Changes to an antibody Fv against an ABM domain-containing protein

The starting antibody covered a mostly helical surface, with an adjoining loop, on its target, an ABM domain-containing protein from the Bacteroidota/Chlorobiota group. All structures and effects on binding came from computational prediction, and none was measured.

Target sequence: MNRILFQINYDVFPDKREEYIQTIKELESYMRSHTDHNYMVVEDKNKTNSFTEVYILKDEAEFDGMEDEMDDTIYSLTTKILSQYVVDGKTRYSTFYEVN

Starting design: VH: QVQLLESGGKLVKPGGSLRLSCAASGFTFSKRSMIWIRQAPGKGLEWISYINGSGTTIIYADSLMGRFTISRDNAKNSLYLQMNSLRTEDTAVYYCARDGGFLAALAFAPYGLEHWGQGTLVTVSS VL: DIVMTQSPLSLPVTPGEPASISCRSSQSLLYKDVASLLEWYLQKPGQSPQLLIYLVHLRASGVPDRFSGSGSGTDFTLKISRVEAEDAGVYYCMQSLEYPYTFGGGTKVEIK

Computed backbone of the complex, before any changes:
Amino acid sequence: MNRILFQINYDVFPDKREEYIQTIKELESYMRSHTDHNYMVVEDKNKTNSFTEVYILKDEAEFDGMEDEMDDTIYSLTTKILSQYVVDGKTRYSTFYEVN
Amino acid sequence: QVQLLESGGKLVKPGGSLRLSCAASGFTFSKRSMIWIRQAPGKGLEWISYINGSGTTIIYADSLMGRFTISRDNAKNSLYLQMNSLRTEDTAVYYCARDGGFLAALAFAPYGLEHWGQGTLVTVSS
Amino acid sequence: DIVMTQSPLSLPVTPGEPASISCRSSQSLLYKDVASLLEWYLQKPGQSPQLLIYLVHLRASGVPDRFSGSGSGTDFTLKISRVEAEDAGVYYCMQSLEYPYTFGGGTKVEIK
Repeated sequence: MNRILFQINYDVFPDKREEYIQTIKELESYMRSHTDHNYMVVEDKNKTNSFTEVYILKDEAEFDGMEDEMDDTIYSLTTKILSQYVVDGKTRYSTFYEVN
Repeated sequence: QVQLLESGGKLVKPGGSLRLSCAASGFTFSKRSMIWIRQAPGKGLEWISYINGSGTTIIYADSLMGRFTISRDNAKNSLYLQMNSLRTEDTAVYYCARDGGFLAALAFAPYGLEHWGQGTLVTVSS
Repeated sequence: DIVMTQSPLSLPVTPGEPASISCRSSQSLLYKDVASLLEWYLQKPGQSPQLLIYLVHLRASGVPDRFSGSGSGTDFTLKISRVEAEDAGVYYCMQSLEYPYTFGGGTKVEIK
């Protein structure tokens, strides 16, 4: 089975940038200590305030199972980001399969 | 494509029993919470029951007073509602819905009921 | 149970005109100081309900930008900037803060 690269891209309001970064760093730290996912957050080199959450997943089963890892902390942080920091609540996502 | 399809609605007499089914496809059914909602003719929407993915958490609206039982068979991708001691006020279209959330960044945050079945009509009449 | 109250019950609208629907909850829908868990649904004649708005102000996929939601705490509003014929139906608000999820009584939007 090929690994899966899953990406979630969105734009953050310029006046919410600092609040967003504090929140996403908290989420990233929590994800690394409470889940098995390889997870990171990056910013587009050419588009300020365009951020991408990146997951590297072992297989389809891990991808399908992401919802089972929801807890109160992840739900609270994700809801805060989407509701308060993301322009129009608009997210863009892409799924890629590792080439072997 | 997420698909939900209710079945089993029919005319029954008061005091009777009926079992509704909801066939699910297009997602990992065993990982998703499911909800029954009903709508009496010409009336609004009423949430009636919830069951989590594993079936270990079940919640009912108080108005049902123990007459209905929600269950699931994850091997068959099916949700059920067993209705007993039916009353005329149970006449309604019954919908199954997948509890909210969507895949992307929000796979961890179930928001809203995006996926509903088409409904199945239960008529309780003499 | 959280009681959801909608107004008006019926809203006749001329095509191209704005529409506004109010929803009030019996208690705050604010979840942990991050967001209110309030949604809007449209049920067109003969159809299942469809999600329009979640988290008060975020449009569901495929929902046109003429629909907008606002509010906080206990008072919420759905606005349609220019009503089209396809917008006819019954609009429901719903809280998803706690079980049982509860709906408003509905607002029937009719195109004149």

Residues were numbered sequentially along each chain, not by an antibody scheme. At the start, heavy-chain Tyr111 lay against target Tyr75, Thr79 and Leu82. Light-chain CDR-L1 ran along the same stretch, its Lys32 forming a salt bridge with target Asp72, while CDR-L2 reached target Ser83 and Gly89. The starting antibody was the first working design, and each new design was built from and compared with the working design of the moment.

1. Heavy-chain p.Phe108Trp enlarged a CDR-H3 residue that had no consistent contact with the target. The variant was predicted to bind about as strongly as the working design and was not kept. The tryptophan rested against target Phe6, Met66 and Met70, so the contacts did not explain the lack of benefit.

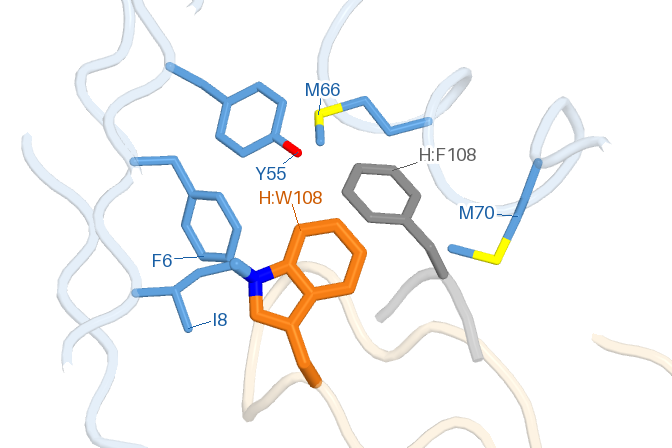
Heavy-chain p.Phe108Trp near target Phe6, Met66 and Met70, with the old side chain gray, the new one orange and target residues blue. Each close-up shows one of several predicted models, with close polar atoms joined by dashes; the text follows the consensus of the predictions, so the two can differ.

2. Heavy-chain p.Lys31Arg and p.Ala104Glu were made together. Lys31, in CDR-H1, had grazed target Glu67, and Ala104, in CDR-H3, had no regular partner. With both applied, predicted binding was enhanced, and this became the working design. Arg31 formed salt bridges with target Glu60 and Asp64 and leaned on target Phe63, while Glu104 only brushed target Tyr93. Light-chain Tyr54 gained a hydrogen bond to the target Gly89 backbone. Arginine's broad guanidinium group probably suited the paired carboxylates, although this design did not separate the changes.

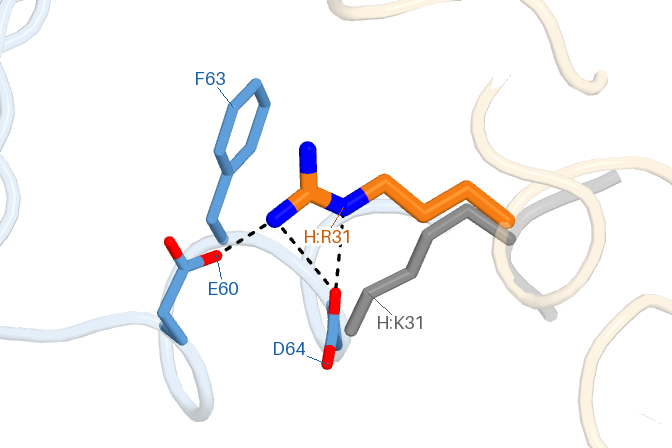
Heavy-chain p.Lys31Arg with target Glu60, Phe63 and Asp64.

3. Heavy-chain p.Asp99Glu lengthened a CDR-H3 residue that did not engage the target. The computed call on binding was neutral, and the working design stood. Glu99 also stayed clear, and the loss of packing elsewhere, against target Met70 and Tyr75, apparently cost little.

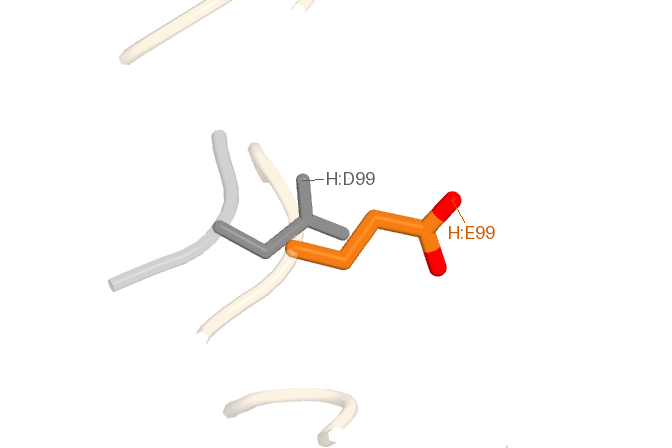
Heavy-chain p.Asp99Glu, with no target residue close enough to draw.

4. Heavy-chain p.Arg31Tyr replaced the partner of target Glu60 and Asp64, and light-chain p.Tyr54Glu replaced the framework residue bonded to target Gly89. The modelled interface was plausibly less stable, and both changes were dropped. Heavy-chain Tyr31 kept contact with target Phe63 and hydrogen-bonded to target Asp64, but the salt bridges were gone, and light-chain Glu54 found no partner. Either loss could have mattered.

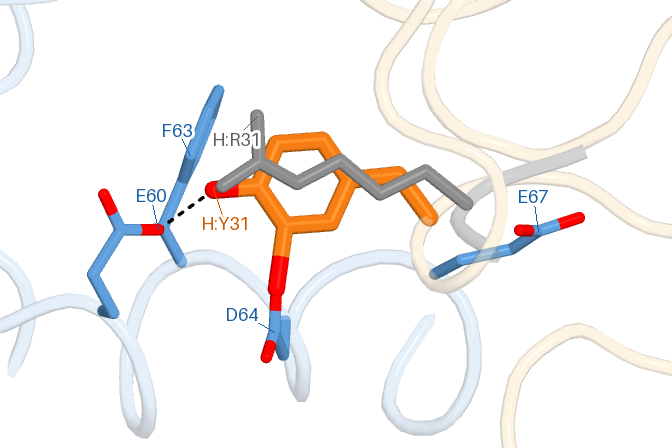
Heavy-chain p.Arg31Tyr with target Glu60, Phe63, Asp64 and Glu67.

5. Heavy-chain p.Arg31Ile and p.Pro110Ala altered the same salt-bridging arginine and a CDR-H3 proline then without lasting target contact. The likely effect, as modelled, was weaker binding, and neither was kept. Ile31 only skimmed target Asp64, and Ala110 remained unengaged. A hydrocarbon probably suited the acidic patch poorly, though removing the proline may also have loosened CDR-H3.

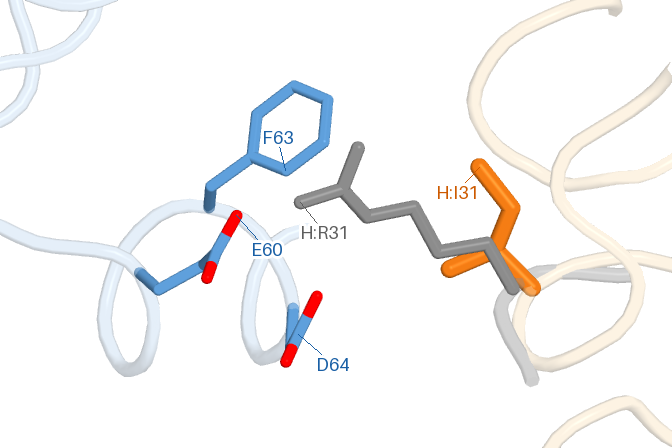
Heavy-chain p.Arg31Ile with target Glu60, Phe63 and Asp64.

6. Heavy-chain p.Arg31Phe, made alone, replaced the arginine that touched target Glu60, Phe63 and Asp64. It amounted to a predicted downgrade in binding, and the arginine stayed. Phe31 lay against target Asp64 with no charge to complement it, which suggested that bulk could not stand in for the salt bridges.

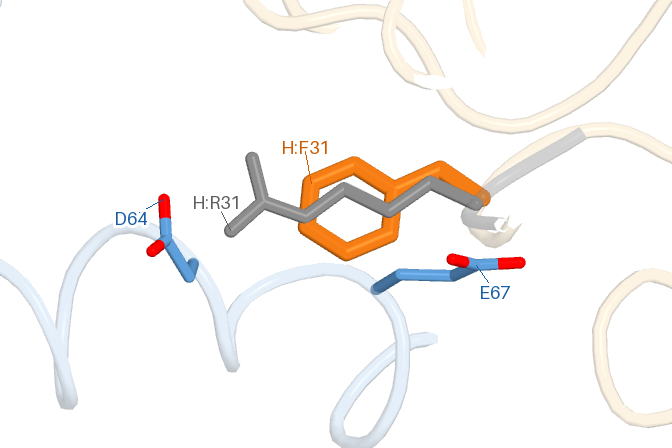
Heavy-chain p.Arg31Phe with target Asp64 and Glu67.

7. Heavy-chain p.Phe102Leu was paired with light-chain p.Leu37Asp. Phe102, in CDR-H3, had no settled contact, and Leu37, in CDR-L1, had grazed target Tyr75. The variant was predicted to bind less strongly than the working design and was set aside. Leu102 and Asp37 made only marginal contact, with target Tyr93 and Tyr75 respectively, and heavy-chain Leu106 left target Met70. The lost packing or an unpaired new charge may have contributed, but the contacts gave no clear cause.

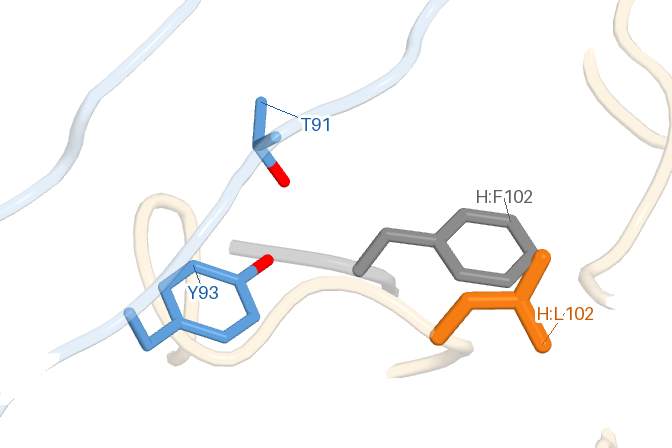
Heavy-chain p.Phe102Leu with target Thr91 and Tyr93.

8. Heavy-chain p.Ser30Arg and p.Ala105Gly changed residues in CDR-H1 and CDR-H3, neither in regular contact with the target. With both applied, predicted binding was greatly enhanced, and this became the working design. Arg30 formed its own salt bridges with target Glu60 and Asp64, and Gly105 just reached target Ile8, Thr91 and Tyr93. Heavy-chain Phe108 gained packing against target Met70 and Ile74 and a backbone hydrogen bond to target Thr78, while heavy-chain Tyr111 lost its packing with target Tyr75 and its bond to Thr79. Added charge complementarity and a more pliable CDR-H3 were both plausible causes.

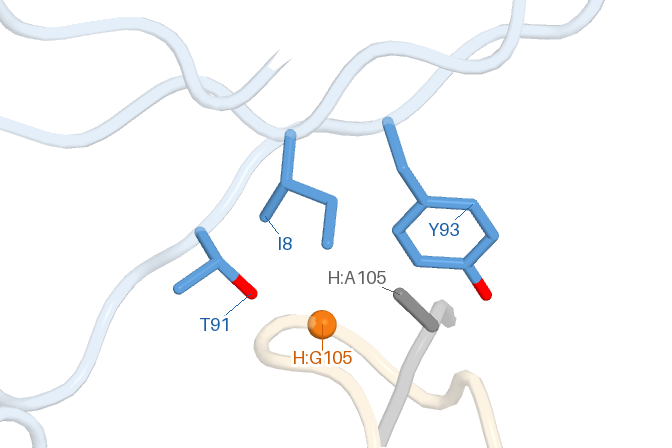
Heavy-chain p.Ala105Gly with target Ile8, Thr91 and Tyr93.

9. Heavy-chain p.Leu106Pro replaced a CDR-H3 leucine lying against target Ile8, Tyr10 and Leu82. The computed call on binding was favorable, and the change entered the working design. Pro106 sat instead against target Met66 and Glu67, and heavy-chain Phe102 moved from target Glu67 to target Phe6 and Ile8. Proline restricts the backbone, so it may have favored a loop shape that brought this phenylalanine onto hydrophobic strand residues.

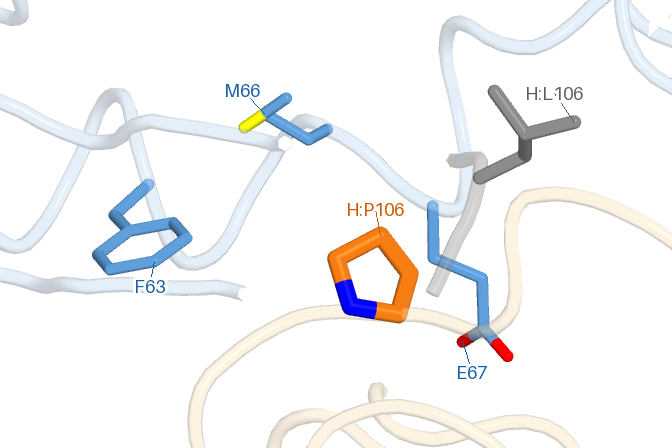
Heavy-chain p.Leu106Pro with target Phe63, Met66 and Glu67.

10. Heavy-chain p.Phe102Tyr came with light-chain p.Leu58Tyr. Phe102 had covered target Phe6, Ile8, Thr91 and Tyr93, and Leu58, in CDR-L2, had touched target Leu82 and Gly89. The modelled interface was plausibly less stable, and both changes were dropped. Tyr58 hydrogen-bonded to the backbone of target Leu82, Ser83 and Val86. Tyr102 bonded to target Thr95 but left Ile8 and Thr91, and heavy-chain Leu103 lost its hold on target Tyr93. New hydrogen bonds must repay the cost of shedding water, and these perhaps could not also offset the disturbed packing.

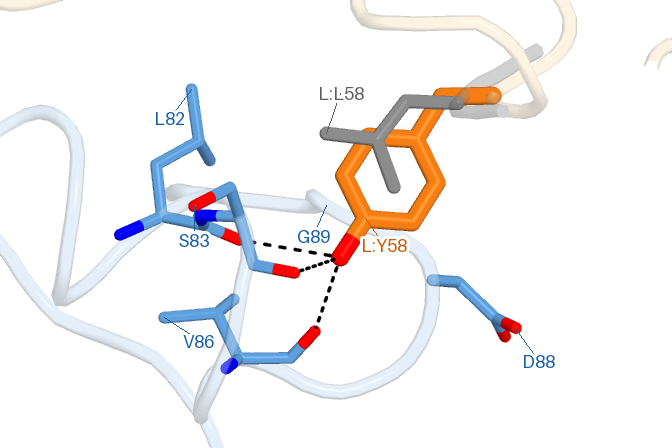
Light-chain p.Leu58Tyr with target Leu82, Ser83, Val86, Asp88 and Gly89.

11. Heavy-chain p.Arg31Asn and light-chain p.Tyr54Thr shortened an arginine paired with target Glu60 and Asp64 and a tyrosine that by now only brushed target Leu82 and Gly89. The expected effect was much weaker binding, and the working design stood. Asn31 hydrogen-bonded to target Asp64 but could form no salt bridge, and Thr54 fell out of contact. CDR-H3 also lost hydrogen bonds to target Tyr93 and Thr95, so the missing charge was probably only part of the cost.

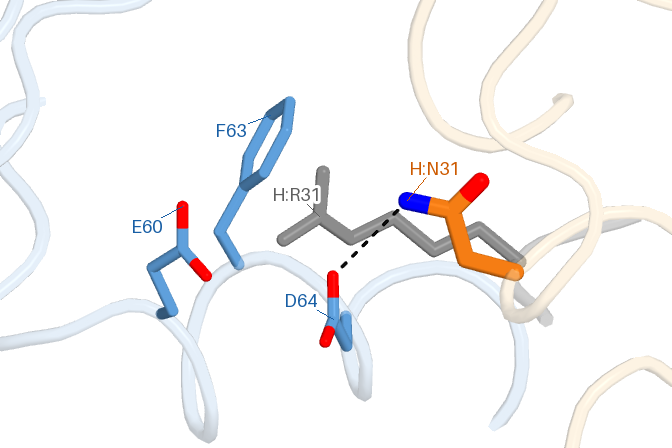
Heavy-chain p.Arg31Asn with target Glu60, Phe63 and Asp64.

12. Heavy-chain p.Arg31Lys restored the starting residue where arginine had engaged target Glu60, Phe63 and Asp64. This was a large downgrade in predicted binding and was not kept. Lysine made only glancing contacts, the antibody shifted on the target, and heavy-chain Arg30 lost its salt bridge to target Glu60. Positive charge alone thus seemed insufficient, and the site probably depended on arginine's reach and flat, hydrogen-bonding head.

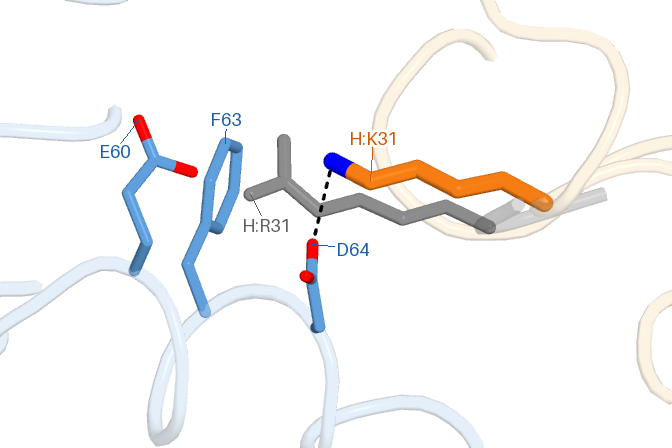
Heavy-chain p.Arg31Lys with target Glu60, Phe63 and Asp64.

13. Heavy-chain p.Arg30Glu reversed a charge paired with target Glu60 and Asp64, and light-chain p.Tyr31Pro replaced a CDR-L1 tyrosine resting on target Tyr75 and Ser76. The variant was predicted to bind far less strongly than the working design and was discarded. Glu30 sat close to the likewise negative target Asp64, and Pro31 lost the tyrosine's contacts. Repulsion and lost packing probably both counted, in unknown shares.

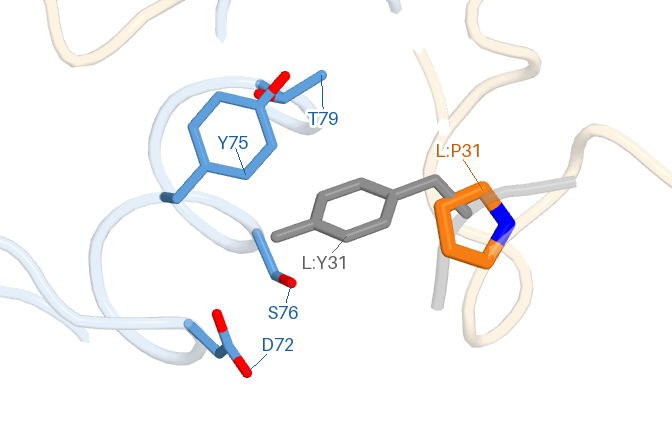
Light-chain p.Tyr31Pro with target Asp72, Tyr75, Ser76 and Thr79.

14. Heavy-chain p.Ala109Val and light-chain p.Val34Ile each added bulk. Ala109, in CDR-H3, had lightly touched target Tyr75, Thr78, Thr79 and Leu82, while Val34, in CDR-L1, had met target Thr79, Lys80 and Gln84. With both applied, predicted binding was reduced, and neither was kept. Val109 pressed against target Thr78 and Leu82, and Ile34 added target Ser76. However, heavy-chain Phe102 lost target Ile8 and heavy-chain Leu103 lost target Tyr93, suggesting that extra bulk at the helix eased CDR-H3 off the strands.

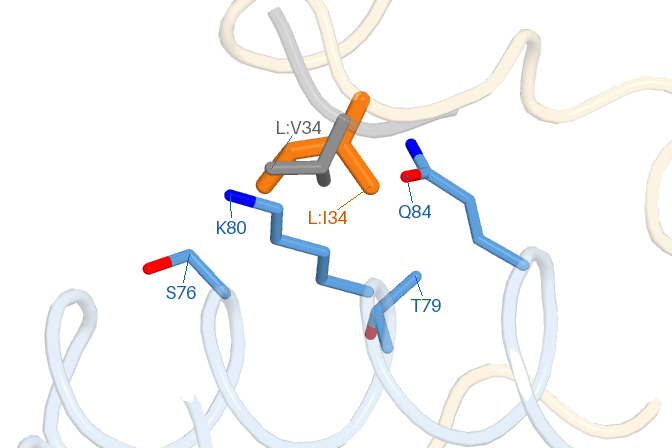
Light-chain p.Val34Ile with target Ser76, Thr79, Lys80 and Gln84.

15. Heavy-chain p.Arg30Gly and p.Gly53Arg in effect moved an arginine from CDR-H1 to CDR-H2. Arg30 had bridged target Glu60 and Asp64, and the Gly53 backbone had bonded to target Glu67. The likely effect, as computed, was much weaker binding, and the working design stood. Arg53 formed salt bridges with target Glu67 and Asp68, but Gly30 had no partner, and CDR-H3 lost contacts with target Phe6 and Tyr93. Salt bridges at the new site apparently did not make up for these losses.

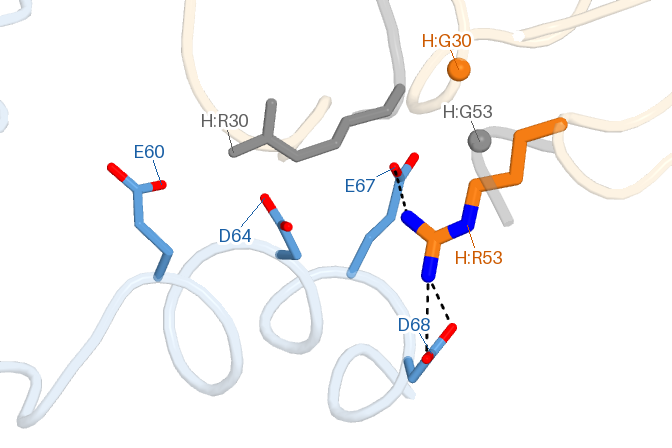
Heavy-chain p.Gly53Arg and p.Arg30Gly with target Glu60, Asp64, Glu67 and Asp68.

16. Light-chain p.Tyr54Trp enlarged the framework residue that skimmed target Leu82 and Gly89. The modelled interface was plausibly as stable as before, and the change was not adopted. Trp54 made the same faint contacts, suggesting that this rim position had room for a larger ring but little use for it.

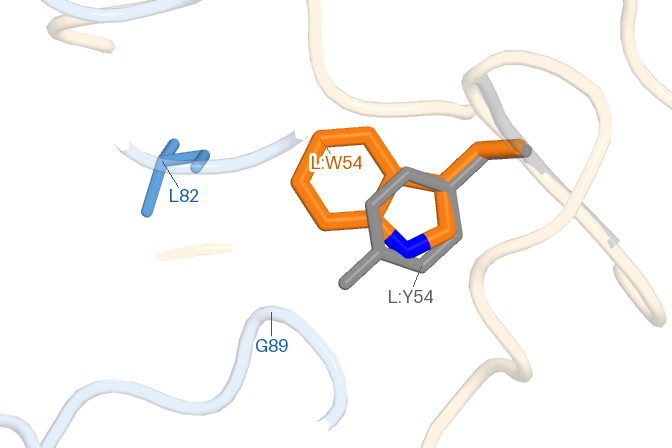
Light-chain p.Tyr54Trp with target Leu82 and Gly89.

17. Heavy-chain p.Leu103Tyr and p.Phe108Met both fell in CDR-H3. Leu103 had held target Tyr93 through packing and a backbone hydrogen bond, and Phe108 had nestled among target Phe6, Ile8, Tyr55, Met66 and Met70. The computed call on binding was neutral, and the working design stood. Met108 filled much the same hydrophobic site and kept the backbone bond to target Thr78. Tyr103 disengaged, but Met108 and heavy-chain Tyr111 picked up target Tyr93, which may have compensated.

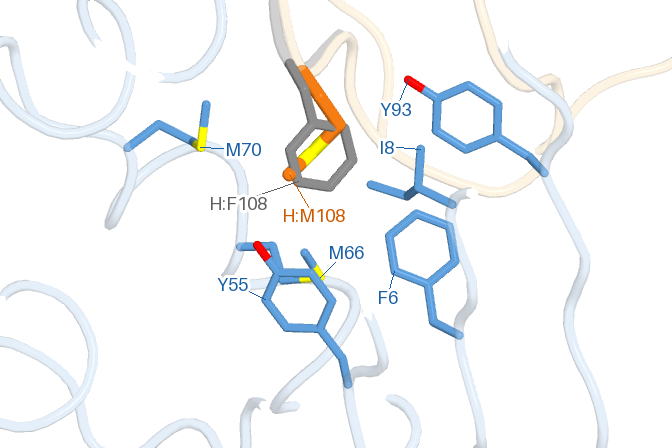
Heavy-chain p.Phe108Met with target Phe6, Ile8, Tyr55, Met66, Met70 and Tyr93.

18. Heavy-chain p.Asn52Pro and p.Tyr111Val replaced a CDR-H2 residue hydrogen-bonded to target Asp68 and a CDR-H3 residue lying on target Leu82. The pair amounted to a neutral change in predicted binding and was not kept. Pro52 only grazed target Glu67, and Val111 target Leu82, while light-chain Leu58 gained target Asp88. The surrendered contacts had probably contributed little.

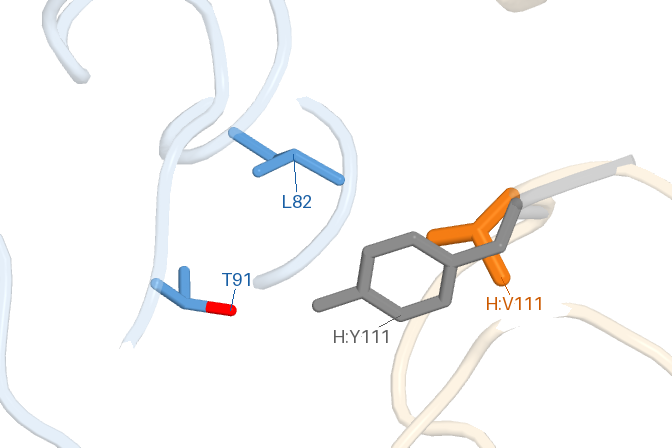
Heavy-chain p.Tyr111Val with target Leu82 and Thr91.

The best overall was design 9, predicted to bind far better than the start and with a confidently modelled interface. It carried heavy-chain p.Ser30Arg, p.Lys31Arg, p.Ala104Glu, p.Ala105Gly and p.Leu106Pro, with the light chain unchanged.

Final design: VH: QVQLLESGGKLVKPGGSLRLSCAASGFTFRRRSMIWIRQAPGKGLEWISYINGSGTTIIYADSLMGRFTISRDNAKNSLYLQMNSLRTEDTAVYYCARDGGFLEGPAFAPYGLEHWGQGTLVTVSS VL: DIVMTQSPLSLPVTPGEPASISCRSSQSLLYKDVASLLEWYLQKPGQSPQLLIYLVHLRASGVPDRFSGSGSGTDFTLKISRVEAEDAGVYYCMQSLEYPYTFGGGTKVEIK

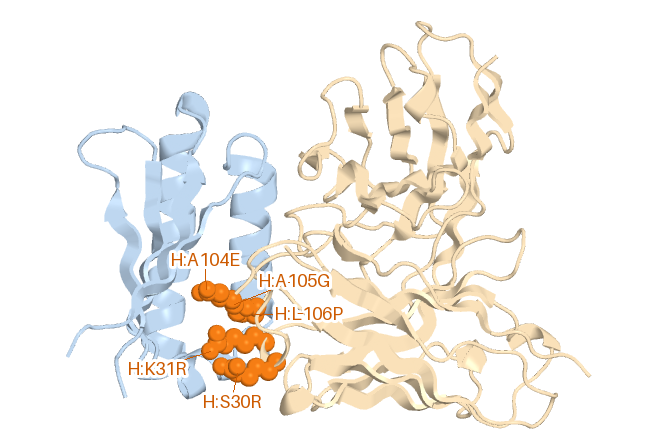
The final complex, with the target pale blue, the antibody pale orange and side chains that differ from the start as orange spheres.

The predictions favored arginines at heavy-chain positions 30 and 31, facing target Glu60 and Asp64. The evidence was firmest at 31, where phenylalanine and even lysine each weakened predicted binding on their own; position 30 was only ever changed alongside another. In heavy-chain CDR-H3, they favored proline at 106, on a background of Glu104 and Gly105, whose separate contributions remained unknown. That loop placed Phe102 on target Phe6 and Ile8, and Phe108 in the hydrophobic site by target Met66 and Met70, where methionine also seemed acceptable. Light-chain Tyr31, Lys32 and Val34 supplied an aromatic ring, a positive charge and a small hydrophobic side chain along the target helix.

The predictions disfavored designs that removed either arginine, set an acid beside target Asp64, or added bulk while drawing heavy-chain Phe102 and Leu103 from their places on the strands. Extra hydrogen bonds or salt bridges elsewhere did not rescue designs that disturbed this arrangement.